Researcher: The target is a putative amidophosphoribosyl-transferase from Robiginitalea, possibly a single domain of it, and the binder is an 86-residue minibinder.

Target sequence: MPLTEYDFQSENPVDRLFFGQRAVEKTSAFLFYSPGGLVQKLIHQLKYQGREQLGDLFGDWYGMQLRAEPALQNLDFVMPVPLHPRKRRQRGYNQCSRFARRIAAHLGARYSEGHLVRTAHSRTQTARNRWNRWEGIRGAFSLRNPEELEGRRILLVDDVITTGSTLEACAEAFAPLSRTTLLLAALATVP

Starting binder sequence: MSVEEVVKKVAEAGKEIYSKKGPEGFPEIMKKIQELLMKHLGLSDSKSEALQVAIILILIYVHDSANGEPDEEYLEEAVKELKKLL

What does the site look like?

Modeller: It is mostly helical. The target's hydrophobic Met1, Leu38, Leu42, Leu54, Leu57, Trp61 and Met64 meet binder helices 2 and 3, with charged target residues such as Lys41, Arg51, Asp56 and Asp60 nearby. All structures and outcomes here are computed, not measured. Each mutant is compared with the working design, meaning the best so far.

Researcher: Can a mutant with lysine in place of Asn67 out-bind the starting design?

Modeller: No, it is predicted to tie. On binder helix 3, Asn67 only grazes the target's Arg102, whereas lysine forms a salt bridge with target Asp56. Other contacts come and go, and an exposed charge pair may gain little over being surrounded by water. The start remains the working design.

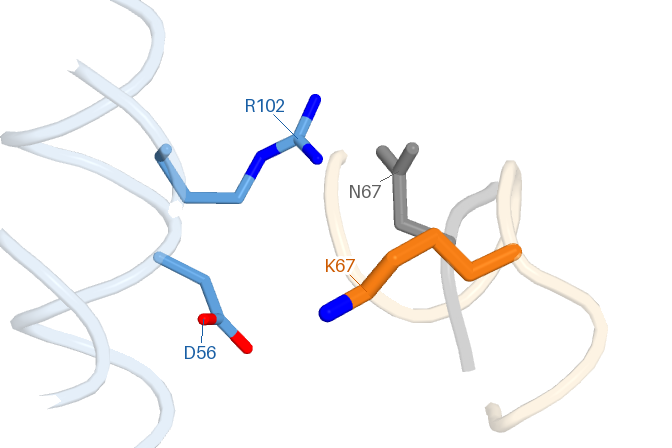
Lysine in place of Asn67, with the old side chain gray, the new one orange, and target Asp56 and Arg102 blue. In every panel, a dashed line is a polar contact in that particular model; some don't hold up in repeat predictions, and the text doesn't count them.

Researcher: Consider asparagine in place of Asp71. Does it raise, lower or preserve binding?

Modeller: It preserves predicted binding. This binder loop position has no consistent target contact as aspartate and merely brushes target Arg51 as asparagine, so its charge seems to matter little. The swap is not kept.

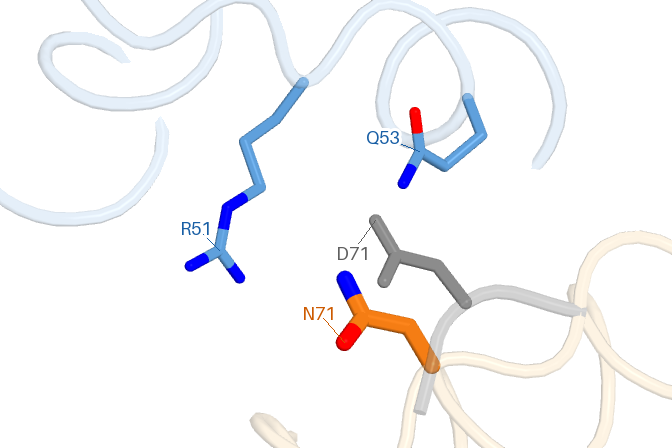
Asparagine in place of Asp71, with target Arg51 and Gln53.

Researcher: Should aspartate in place of Glu73 be considered a downgrade?

Modeller: No, the prediction is essentially a lateral move. Glu73, on binder helix 4, forms a salt bridge with target Arg51, which the shorter aspartate loses. That bridge looks dispensable, and the working design stays as it is.

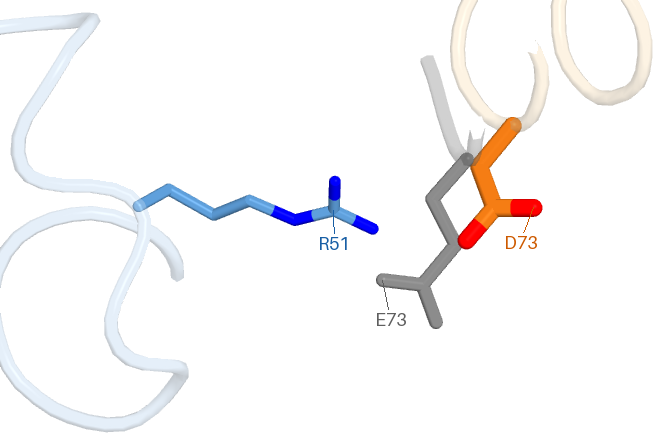
Aspartate in place of Glu73, with target Arg51.

Researcher: How does arginine in place of Glu73 affect the favorability of binding?

Modeller: It is essentially unaffected in the model. The salt bridge gives way to a positive charge near target Arg51, which might seem costly, but flexible side chains and screening by water may soften the repulsion. Glu73 stays.

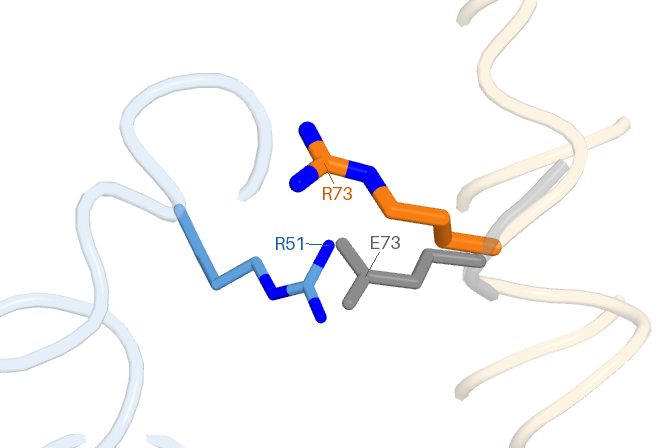
Arginine in place of Glu73, with target Arg51.

Researcher: Does isoleucine in place of both Phe26 and His63 undermine what the working design does well?

Modeller: Yes, predicted binding suffers badly. Phe26, on binder helix 2, rests against target Leu57 and Trp61. His63, on helix 3, lies against target Asp56 and Leu57 and hydrogen-bonds to Asp60. Isoleucine's side chain cannot make that bond, and its branching may fit poorly at either position. The mutant cannot be reliably placed on the target, and neither swap can be blamed alone. Both are dropped.

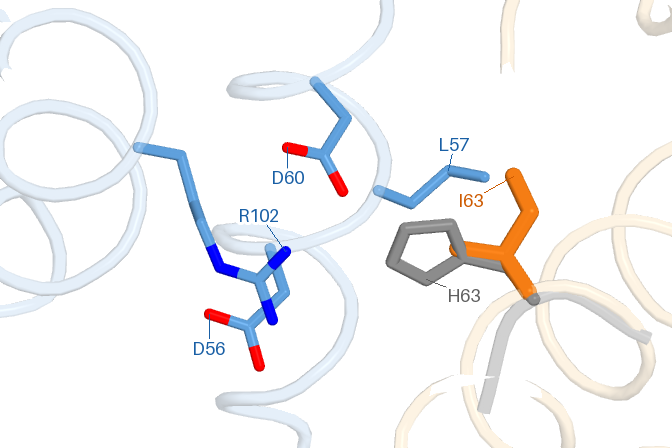
Isoleucine in place of His63, with the mutant laid onto the earlier design's pose beside target Asp56, Leu57, Asp60 and Arg102.

Researcher: Can leucine in place of Phe26, together with aspartate in place of Glu77, out-bind the working design?

Modeller: Yes, it is predicted to. Leucine keeps the packing against target Leu57 and Trp61, so an aromatic ring seems unnecessary there. On binder helix 4, Asp77 forms a salt bridge with target Arg51, which glutamate hardly reached. Binder Pro27 and Met30 also gain contact with target Trp61 and Met1 respectively, while binder Ile60 loses target Leu57. The credit cannot be divided, and both swaps enter the working design.

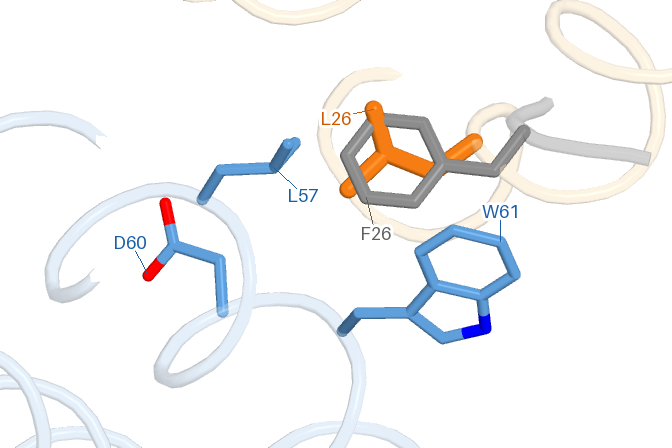
Leucine in place of Phe26, with target Leu57, Asp60 and Trp61.

Researcher: Take isoleucine in place of Glu73. Is binding raised, lowered or preserved?

Modeller: Preserved, by the prediction. Binder Glu73 now only skims target Arg51, and isoleucine makes no lasting contact. The position again appears tolerant, and the swap is left out.

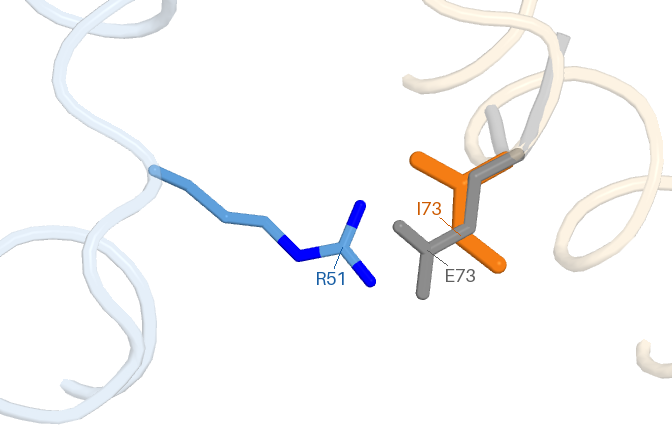
Isoleucine in place of Glu73, with target Arg51.

Researcher: Would lysine in place of Leu59 count as a downgrade?

Modeller: Yes, a large predicted downgrade. Leu59, on binder helix 3, nestles against target Leu57 and Trp61, and with lysine no dependable bound arrangement emerges. The likely cost is pulling a charge out of water onto a hydrophobic surface. Leu59 stays.

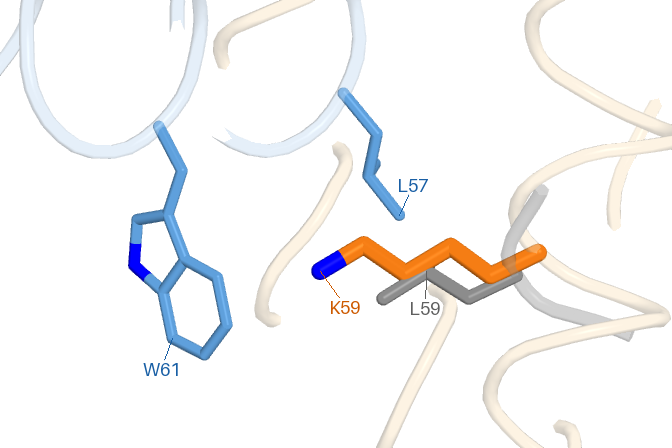
Lysine in place of Leu59, with target Leu57 and Trp61.

Researcher: What happens to the favorability of binding with asparagine in place of Ile56?

Modeller: It goes down sharply in the model. Ile56, also on binder helix 3, sits against target Met1 and Leu42, and the mutant's position on the target is uncertain. Asparagine is fairly similar in size, but its polar amide probably finds little to bond with among those side chains. Ile56 stays.

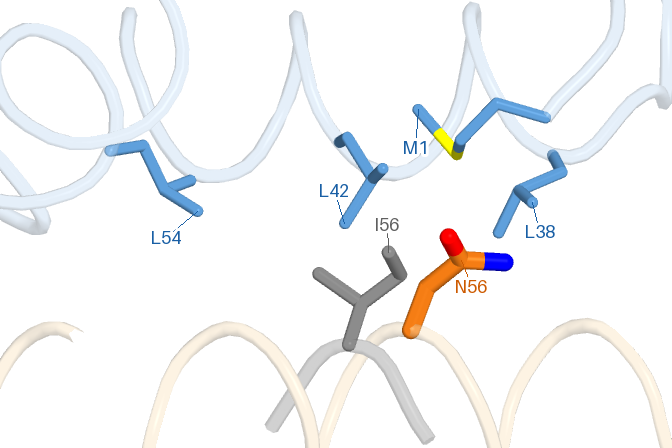
Asparagine in place of Ile56, with target Met1, Leu38, Leu42 and Leu54.

Researcher: Does valine in place of Tyr18 undermine the working design?

Modeller: Yes, it weakens predicted binding. Tyr18, on binder helix 1, has only a glancing contact with target Asp60. Valine loses that, while binder Glu24 gains a salt bridge with target Arg67. These contacts do not explain the decline; perhaps the tyrosine supports the binder's own fold. It is retained.

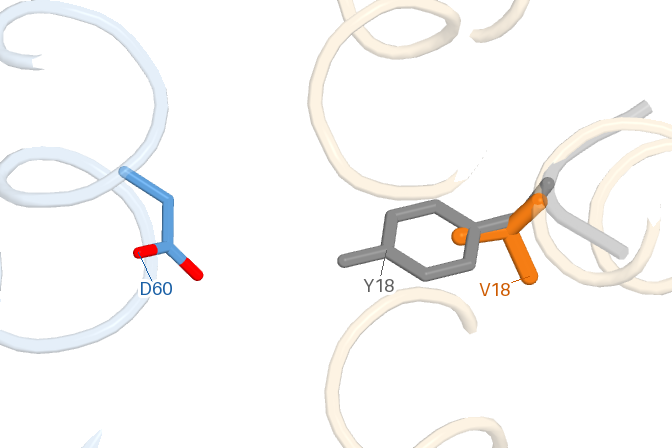
Valine in place of Tyr18, with target Asp60.

Researcher: Can a mutant with tyrosine in place of Met30 out-bind the working design?

Modeller: Yes, by a wide predicted margin. Met30, on binder helix 2, touches target Met1 and Trp61. Tyrosine keeps that packing and adds a hydrogen bond to the backbone of Met1, while binder Leu26 gains contact with target Asp60. The broad, rigid ring may fill this space better than a flexible methionine. Tyr30 joins the working design.

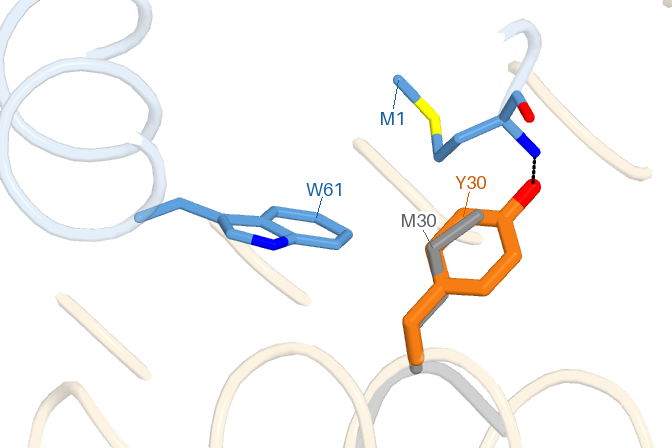
Tyrosine in place of Met30, with target Met1 and Trp61.

Researcher: Consider aspartate in place of Glu49 and phenylalanine in place of Gln52. Do they raise, lower or preserve binding?

Modeller: They lower predicted binding. Both lie on binder helix 3. Glu49 at this stage only brushes target Gly36, Gly37, Leu38 and Lys41, whereas aspartate packs against the last two and forms a salt bridge with Lys41. Phenylalanine keeps glutamine's contact with target Leu38 and adds Met1. However, binder Ile56 loses target Met1 and Leu42, and binder Tyr30 loses its hydrogen bond. The bulky ring may displace more useful packing, though the swaps are not separated. Neither is kept.

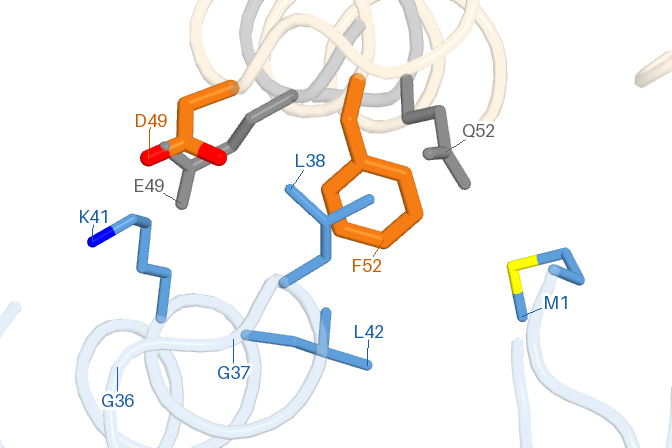
Aspartate in place of Glu49 and phenylalanine in place of Gln52, with target Met1, Gly36, Gly37, Leu38, Lys41 and Leu42.

Researcher: Is aspartate in place of Pro27, with serine in place of Asp77, a downgrade?

Modeller: Yes, it is predicted to be. Pro27, on binder helix 2, leans on target Trp61, which aspartate scarcely touches. Serine gives up the salt bridge with target Arg51, and binder Tyr74 loses its packing against target Gln53. Lost hydrophobic contact, lost charge pairing or both could be responsible. The working design is unchanged.

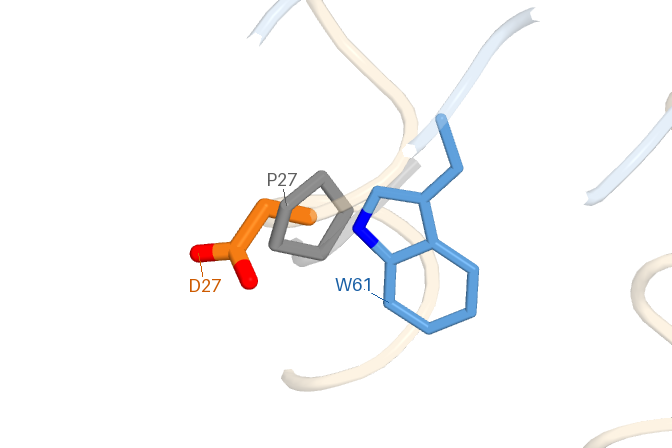
Aspartate in place of Pro27, with target Trp61.

Researcher: How is the favorability of binding affected by lysine in place of Tyr30 plus serine in place of Asp77?

Modeller: It is predicted to go down. Lysine still lies against target Met1 and Trp61 but lacks tyrosine's ring and its hydrogen bond to the target backbone. Serine here makes a hydrogen bond to target Arg51 instead of the salt bridge. Its presence in two weaker mutants is suggestive, but it never appears alone. Both swaps are dropped.

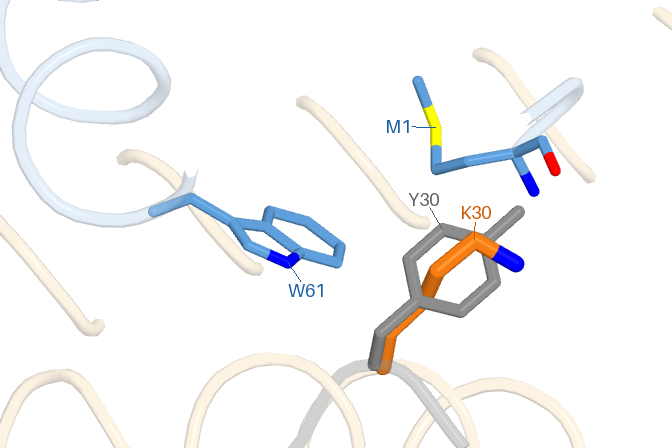
Lysine in place of Tyr30, with target Met1 and Trp61.

Researcher: Can valine in place of Ile60 out-bind the working design?

Modeller: Yes, the model says it can. Ile60, on binder helix 3, meets target Leu54, while the smaller valine also reaches target Gln53 and Leu57. Binder Gln52 gains a hydrogen bond to the backbone of target Met1. Trimming the side chain may let the helix settle closer. Val60 is carried forward.

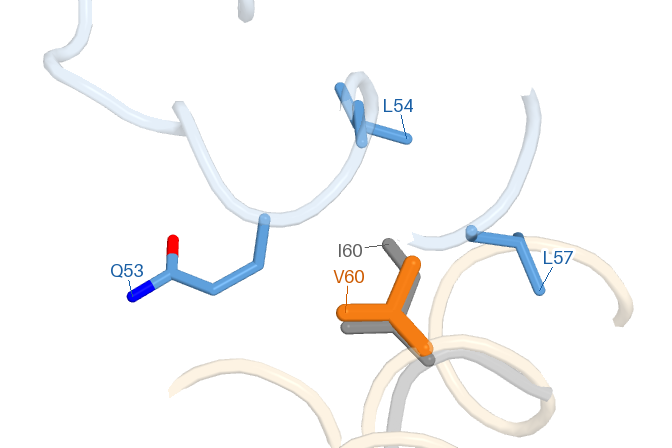
Valine in place of Ile60, with target Gln53, Leu54 and Leu57.

Researcher: Consider histidine in place of Tyr30. Does binding rise, fall or hold?

Modeller: Predicted binding holds. Histidine keeps the packing against target Met1 and Trp61, although binder positions 30 and 52 both lose their hydrogen bonds to the Met1 backbone. This suggests that a ring at position 30 matters more than those bonds. Tyr30 stays.

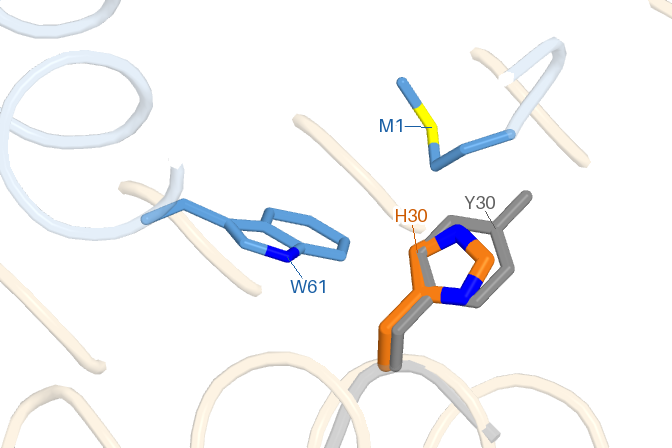
Histidine in place of Tyr30, with target Met1 and Trp61.

Researcher: Which design ranks best overall?

Modeller: The one with leucine in place of Phe26, tyrosine in place of Met30, valine in place of Ile60 and aspartate in place of Glu77. It is predicted to bind far better than the start, with a confidently modelled interface.

Its sequence: MSVEEVVKKVAEAGKEIYSKKGPEGLPEIYKKIQELLMKHLGLSDSKSEALQVAIILILVYVHDSANGEPDEEYLEDAVKELKKLL

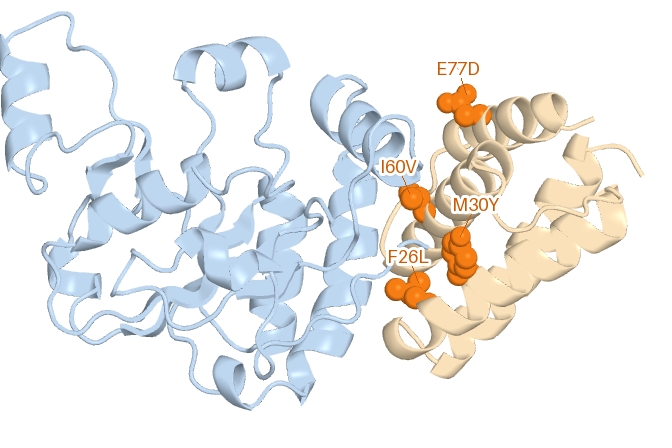
The whole final complex, with the target pale blue, the binder pale orange and the side chains that differ from the start as orange spheres.

Researcher: What does this target want from a binder?

Modeller: The predictions favor a closely fitted hydrophobic face on binder helices 2 and 3. That means Ile56 against target Met1 and Leu42, Leu26 and Leu59 against target Leu57 and Trp61, and a compact valine at 60 against target Leu54 and Leu57. At binder position 30 they favor a ring, tyrosine or histidine, against target Met1 and Trp61.

Binder Tyr18 is worth keeping despite its minimal contact. So, on the evidence of paired swaps only, are binder Pro27 beside target Trp61, His63 bonded to target Asp60, and Asp77 paired with target Arg51. Binder positions 67, 71 and 73 tolerate the swaps tried. The predictions argue against charged or polar side chains at binder positions 56 and 59 and, more tentatively, against bulk at 52 that disturbs the central packing.